The target is a nucleotidyltransferase from Thermococcus.

Target sequence: MKEKELIKETVVEVCRELGIGLEDIILFGSRARGDFRKDSDWDILIVTGRELSWRERLHLSGEIRKRLAKRGMPIDVLIISREKLDKLKNDPGYVYSYALSEGIRV

Starting nanobody (VHH), numbered sequentially along the chain: DVQLVESGGGLVQPGGSLRLSCAASGDTFSDLVMGWYRQAPGKQRELVATIGLAGTTNYADSVKGRFTISRDNAKNTVYLQMNSLRPEDTAVYYCNAENYFGGPEPKDYWGQGTLVTVSS

All structures and outcomes here are computed, so each verdict reflects a predicted interface and no measured affinity.

## Candidate 1: p.Pro104Arg

The CDR3 replacement p.Pro104Arg likely leaves the binder neither tighter nor looser than the starting design. Arginine keeps proline's contact with target Gly49 but loses the backbone hydrogen bond with target Gly21, and three CDR2 backbone bonds to target Glu9 also disappear. The contacts don't explain why these losses cost so little. The starting sequence remains the working design.

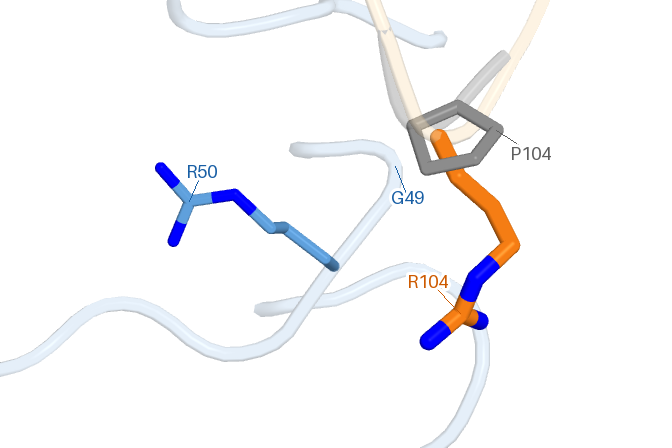
p.Pro104Arg near target Gly49 and Arg50, with the old side chain gray, the new one orange and target residues blue. Each close-up shows one of several predicted models, with close polar atoms joined by dashes; the text follows the consensus of the predictions, so the two can differ.

## Candidate 2: p.Gly102Asp

With p.Gly102Asp in CDR3, predicted affinity falls sharply. Glycine makes a backbone-to-backbone hydrogen bond with target Leu22, whereas the variant has no reliable placement on the target. Glycine can adopt backbone angles that other residues find costly, and this bond may depend on that freedom. We keep Gly102.

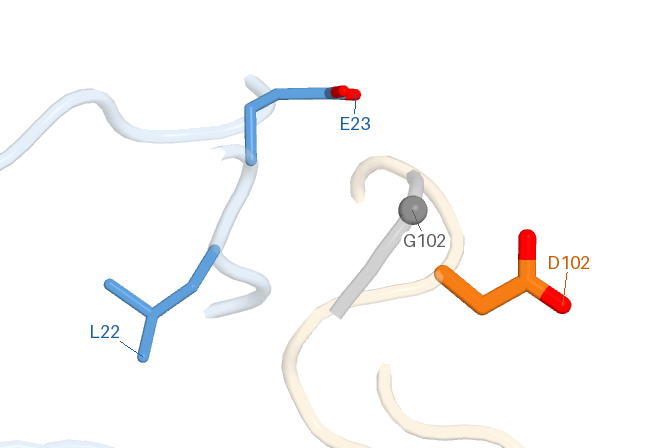
p.Gly102Asp laid onto the earlier pose, beside target Leu22 and Glu23.

## Candidate 3: p.Tyr100Val

The p.Tyr100Val variant is predicted to engage the target much more strongly than the working design. In CDR3, tyrosine lies against Val12, Cys15 and Arg16 of a target helix. Valine gives up Cys15, keeps the other two, and adds packing against target Leu22 while preserving the backbone bond to it.

Elsewhere in the binder, Val33 now reaches target Arg16, Pro104 trades its contact with target Gly49 for a backbone bond to Arg50, and Phe101 loses target Ile25. A compact hydrophobic side chain probably lets the loop settle better than the bulky ring does. This candidate becomes the working design.

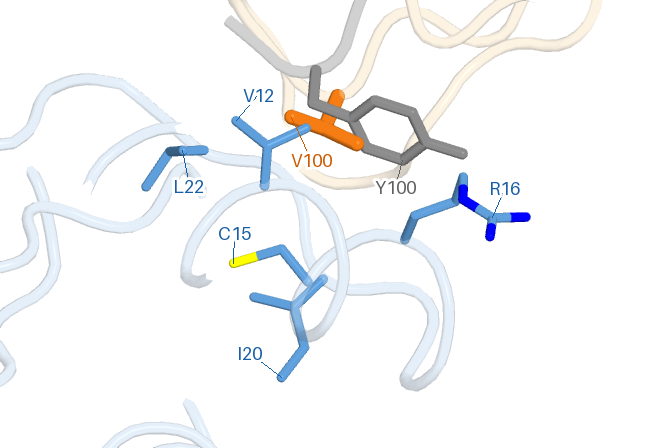
p.Tyr100Val among target Val12, Cys15, Arg16, Ile20 and Leu22.

## Candidate 4: p.Glu98Trp

p.Glu98Trp likely makes the binder looser than the working design. This CDR3 glutamate rests against target Arg16 and forms a salt bridge with it. Tryptophan touches target Arg16 and Val12 but cannot pair with the charge. Binder Val100 gains target Cys15, while binder Val33 loses Arg16. The added packing apparently fails to repay the salt bridge, and Glu98 stays.

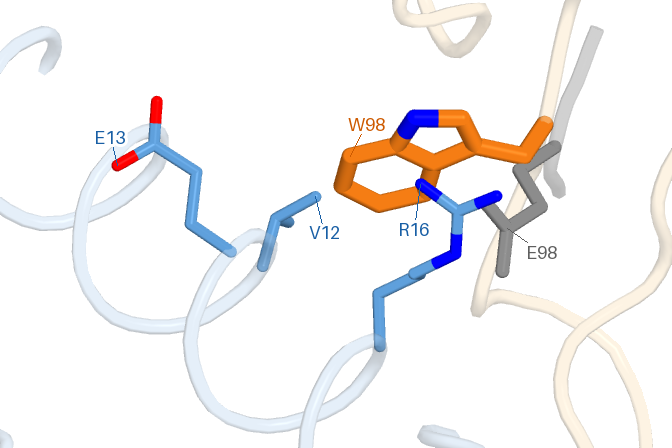
p.Glu98Trp beside target Val12, Glu13 and Arg16.

## Candidate 5: p.Phe101Arg

Introducing p.Phe101Arg lowers the computed affinity steeply. The CDR3 phenylalanine covers target Lys8, Val12 and Leu22, and with arginine the complex is no longer convincingly modelled. A positive charge is plausibly a poor match for two hydrophobic side chains and a lysine. The ring is retained.

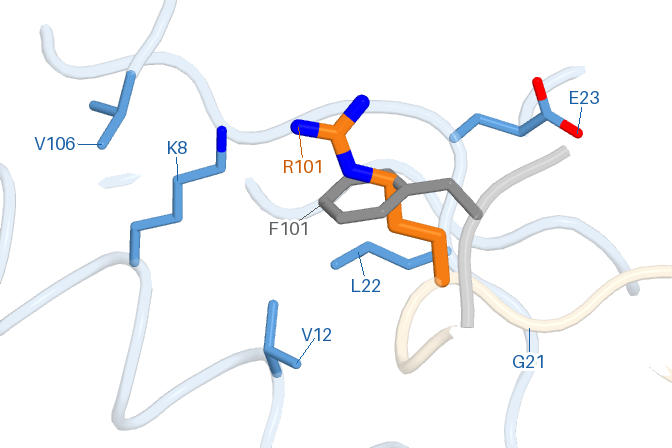
p.Phe101Arg laid onto the earlier pose, near target Lys8, Val12, Leu22 and Glu23.

## Candidate 6: p.Pro104Tyr

The p.Pro104Tyr variant is expected to bind far more weakly than the working design. Proline now contacts target Arg50 and makes backbone bonds with it and with Gly21; tyrosine keeps only the packing against Arg50. Arginine also lost the Gly21 bond with little effect, though in the Tyr100 background, so the lost Arg50 bond or the ring's bulk may matter here. Pro104 stays.

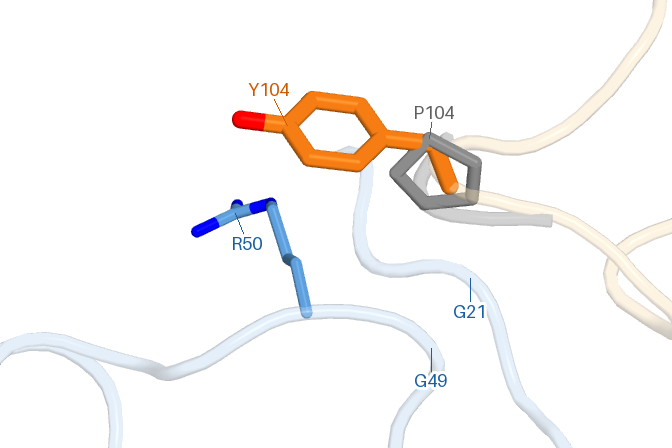
p.Pro104Tyr beside target Gly21, Gly49 and Arg50.

## Candidate 7: p.Gly103Leu

p.Gly103Leu likely makes a much looser binder. In this comparison the CDR3 glycine only grazes target Gly21, Leu22, Glu23 and Gly49, and leucine brushes the same residues except Glu23. So small a change in contacts hardly explains the penalty, which may lie in the loop's conformation. The replacement is dropped.

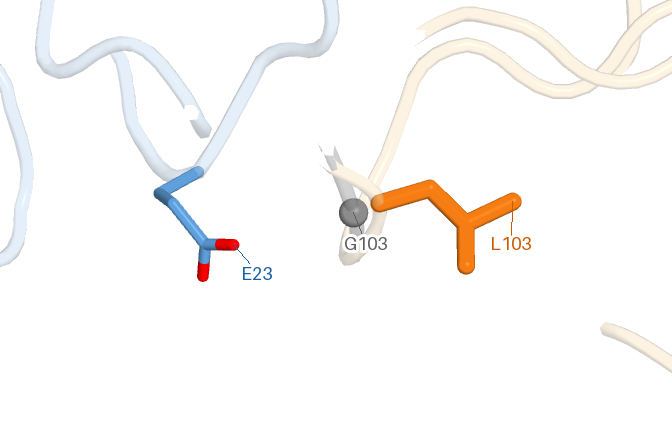
p.Gly103Leu next to target Glu23.

## Candidate 8: p.Val100Glu

With p.Val100Glu, predicted affinity drops a long way. Valine sits against target Val12, Arg16 and Leu22, while the glutamate variant finds no dependable binding mode. Although Arg16 offers a positive charge, the site seems mainly hydrophobic, and stripping water from a carboxylate there would be costly. Val100 remains.

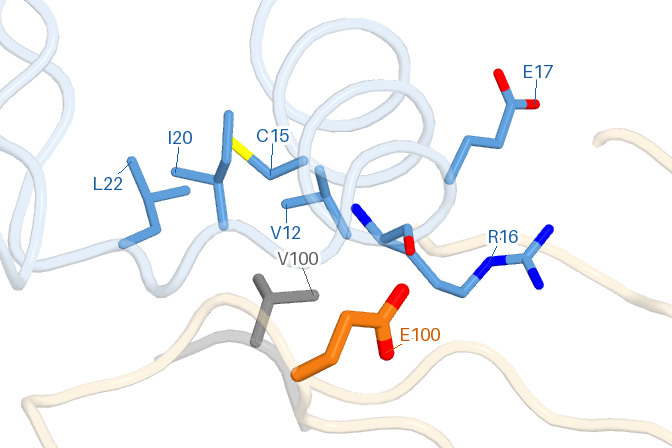
p.Val100Glu laid onto the earlier pose, among target Val12, Cys15, Arg16 and Leu22.

## Candidate 9: p.Ala54Lys

The p.Ala54Lys variant is modelled as engaging the target far less strongly. This CDR2 alanine lies against target Glu5 and Glu9, with its backbone hydrogen-bonded to Glu9. Lysine would seem to complement those acids, yet the variant cannot be placed with confidence. There may be too little room so close to the helix, and we keep alanine.

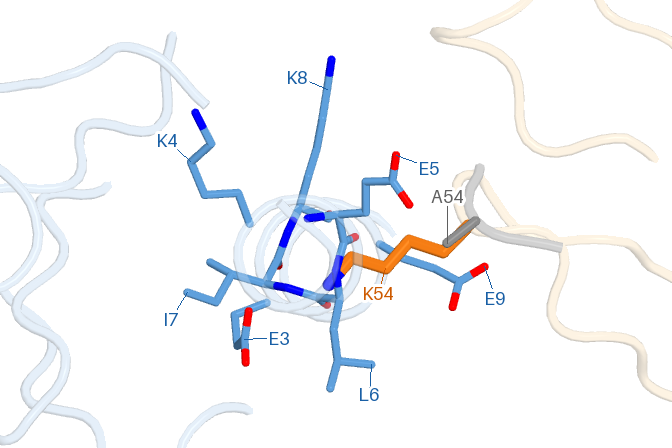
p.Ala54Lys laid onto the earlier pose, against the target stretch from Glu3 to Glu9.

## Candidate 10: p.Pro106Ile

p.Pro106Ile likely loosens binding considerably. Both proline and isoleucine at this CDR3 position rest on target loop residues Gly19 and Ile20, so the contacts don't account for the result. Proline's ring restricts the backbone and may help hold CDR3 in shape. The working design keeps it.

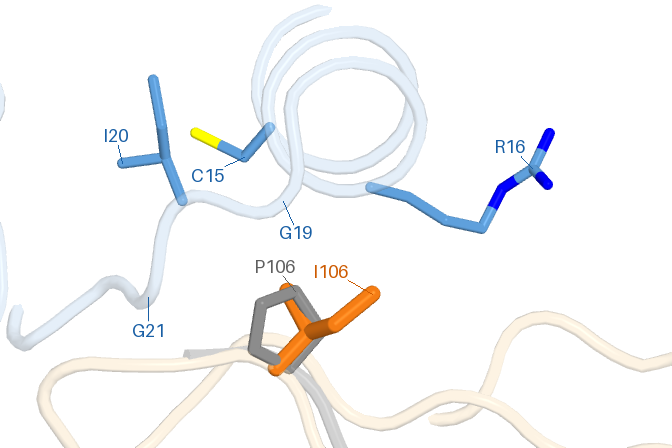
p.Pro106Ile near target Gly19, Ile20 and Gly21.

## Candidate 11: p.Gly103His

With p.Gly103His in CDR3, the computed affinity falls sharply. Histidine, like glycine, only skims target Gly21, Leu22, Glu23 and Gly49, which leaves the loss unexplained by contacts. Since an aliphatic side chain and a polar ring both fare badly, the loop probably needs glycine's small size or backbone freedom. Gly103 stays.

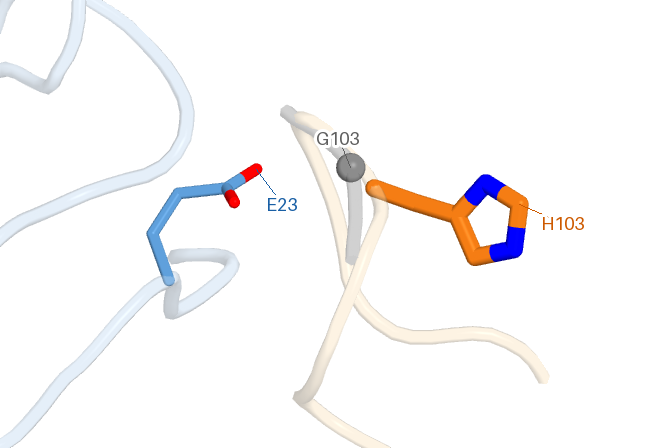
p.Gly103His next to target Glu23.

## Candidate 12: p.Thr56Asn

The p.Thr56Asn variant is predicted to hold the target less strongly than the working design. In CDR2, threonine hydrogen-bonds to target Glu9 through both backbone and side chain. Asparagine keeps the backbone bond, but its side chain merely leans on the glutamate. Its amide could donate a bond but apparently lacks the placement of threonine's hydroxyl, so threonine is retained.

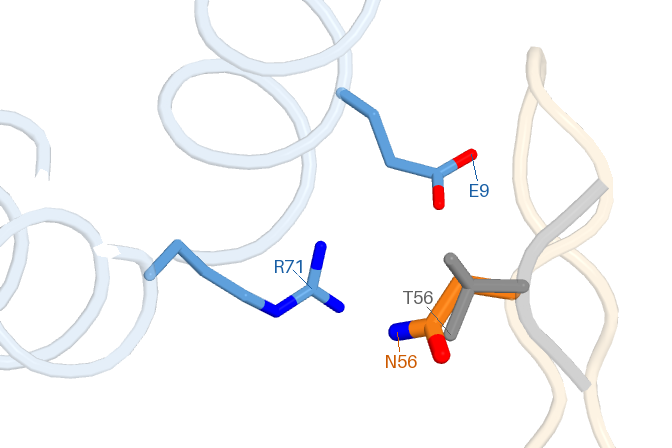
p.Thr56Asn beside target Glu9 and Arg71.

## Candidate 13: p.Leu53Ser

p.Leu53Ser likely makes the binder far looser. The CDR2 leucine covers target Lys8 and Val12, the same residues binder Phe101 touches, and its backbone bonds to target Glu9. The serine variant has no trustworthy pose, presumably because a short polar side chain cannot fill this share of the hydrophobic patch. We keep Leu53.

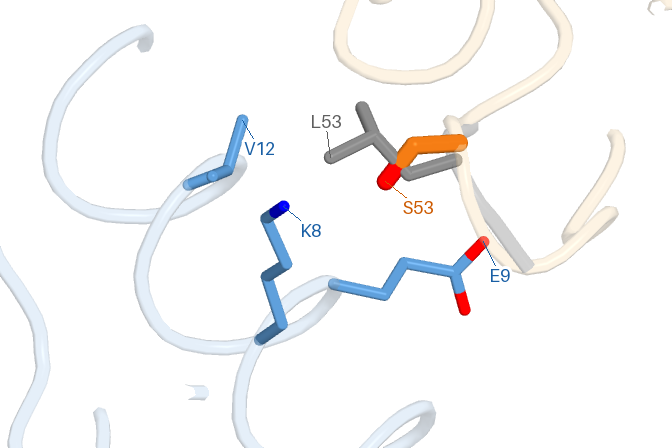
p.Leu53Ser laid onto the earlier pose, near target Lys8, Glu9 and Val12.

## Candidate 14: p.Gly102Lys

Introducing p.Gly102Lys lowers the predicted affinity. Glycine's backbone bond with target Leu22 is lost, and lysine makes no consistent contact with the target, even with its Glu23 nearby. The penalty is milder than with aspartate, perhaps because the charge suits that neighbor better, but glycine is still preferred and stays.

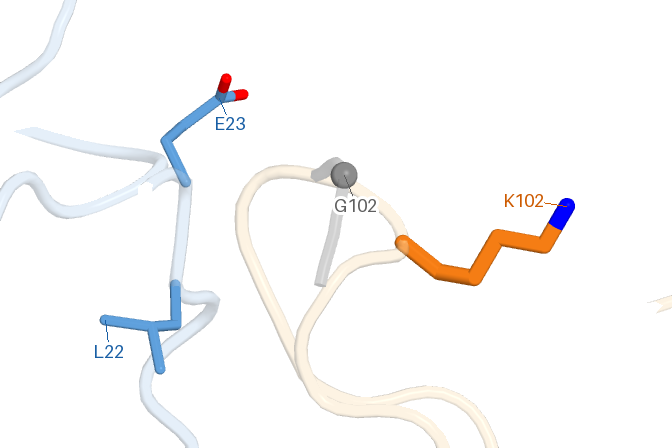
p.Gly102Lys near target Leu22 and Glu23.

## Candidate 15: p.Gly102Asn

The p.Gly102Asn variant is expected to engage the target much less strongly. The backbone bond with target Leu22 gives way to a glancing contact. Acidic, basic and neutral replacements have now all lost ground, which points to backbone geometry or space more than to charge. The working design is unchanged.

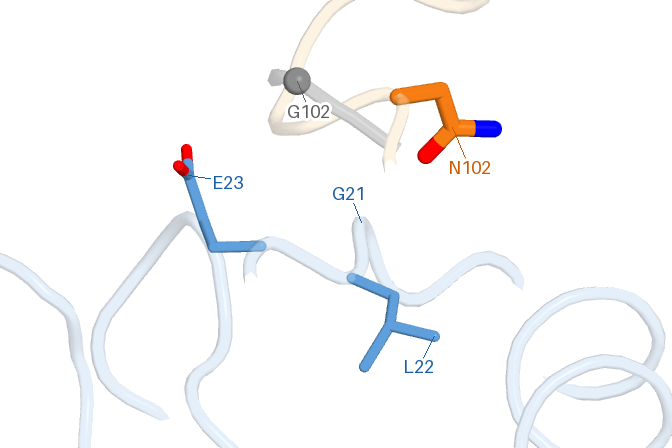
p.Gly102Asn beside target Gly21, Leu22 and Glu23.

## Candidate 16: p.Asp31Val

p.Asp31Val likely leaves the binder much looser than the working design. This CDR1 aspartate forms a salt bridge with target Lys8, and with valine the modelled docking becomes uncertain. Valine cannot pair with the lysine's charge, which suggests that the bridge helps anchor the binder. Asp31 remains.

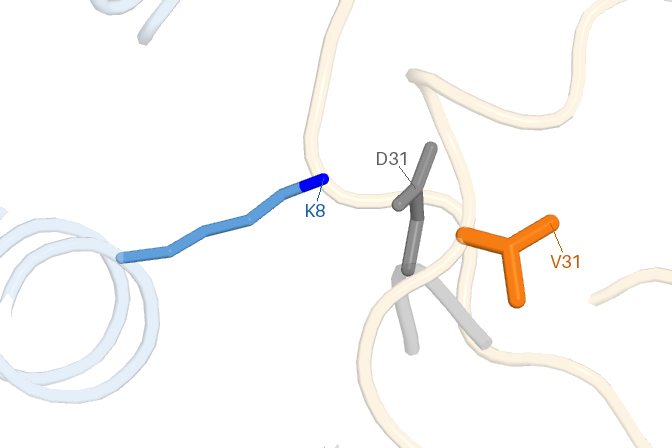
p.Asp31Val next to target Lys8.

## Candidate 17: p.Thr56Trp

With p.Thr56Trp, the computed affinity drops steeply. Threonine's two hydrogen bonds to target Glu9 give way to a complex with no settled arrangement. Like asparagine, tryptophan lacks the hydroxyl, and its bulk may also crowd CDR2 off the helix, which would account for the larger loss. We keep Thr56.

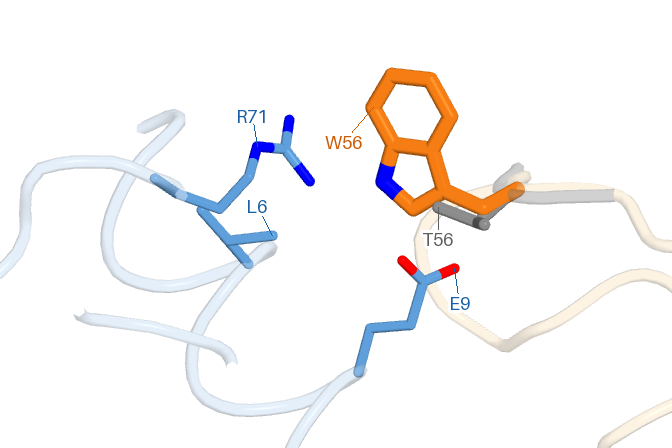
p.Thr56Trp laid onto the earlier pose, near target Leu6, Glu9 and Arg71.

## Candidate 18: p.Ala54Asp

The p.Ala54Asp variant is predicted to bind far more weakly. Aspartate puts a negative charge where alanine meets target Glu5 and Glu9, and no credible pose emerges. Repulsion may contribute, but lysine also fares badly, so the likelier shared explanation is a need for something small and uncharged. Ala54 stays.

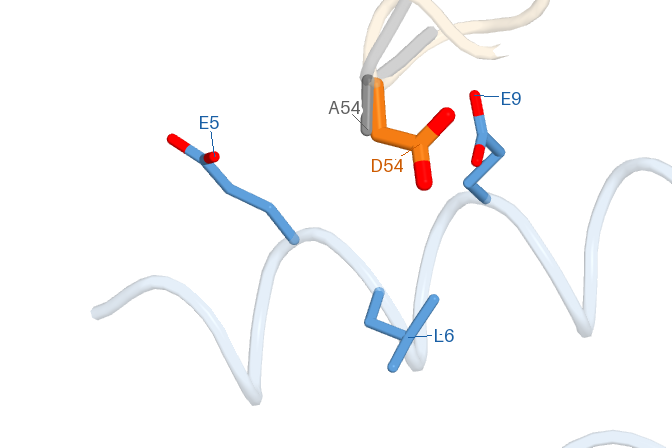
p.Ala54Asp laid onto the earlier pose, beside target Glu5, Leu6 and Glu9.

## Candidate 19: p.Gly52Tyr

p.Gly52Tyr likely makes the binder tighter than the working design. This CDR2 glycine hardly reaches target Glu9, whereas tyrosine lies along target Glu9, Glu13 and Arg16 and hydrogen-bonds to Arg16. The ring appears to fill vacant space over successive helical turns, with a hydroxyl suited to that polar surface. The replacement is carried forward.

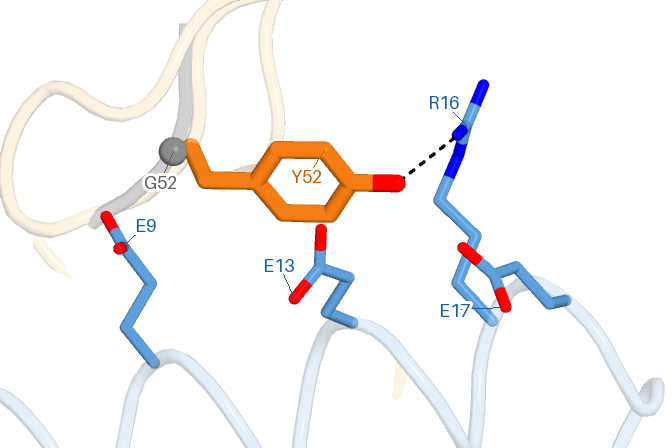
p.Gly52Tyr against target Glu9, Glu13, Arg16 and Glu17.

## What this target wants from a binder

The best design combines p.Tyr100Val and p.Gly52Tyr. Its interface is confidently modelled, and it is predicted to bind much more tightly than the starting nanobody.

Final sequence: DVQLVESGGGLVQPGGSLRLSCAASGDTFSDLVMGWYRQAPGKQRELVATIYLAGTTNYADSVKGRFTISRDNAKNTVYLQMNSLRPEDTAVYYCNAENVFGGPEPKDYWGQGTLVTVSS

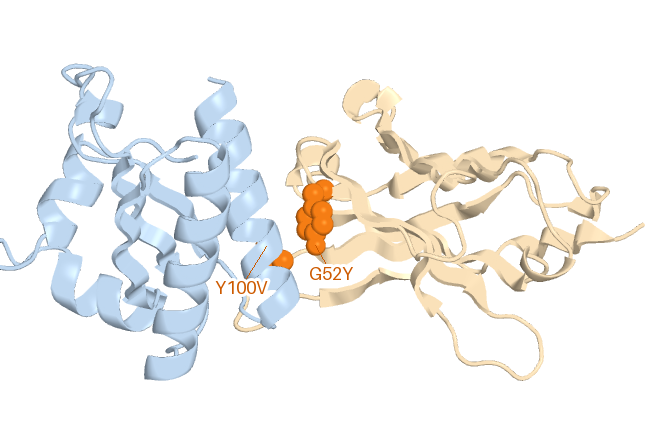
The final complex, with the target pale blue, the binder pale orange and the side chains that differ from the start as orange spheres.

The predictions favor hydrophobic cover for target Val12, Leu22 and the stem of Lys8, supplied by binder Leu53, Phe101 and a compact Val100. Around that patch they favor acidic partners for the target's basic residues, with binder Asp31 facing Lys8 and Glu98 facing Arg16. Binder Tyr52 extends the contact along the helix, while a small Ala54 and the hydroxyl of Thr56 suit the close approach of CDR2 to target Glu9.

Along the target's loops, the models favor keeping binder Gly102, Gly103 and Pro106, with Pro104 making backbone bonds to target Gly21 and Arg50. They argue against charged or short polar residues in the hydrophobic patch, trading salt bridges for packing, charge or bulk at binder positions 54 and 56, and adding side chains to these two CDR3 glycines.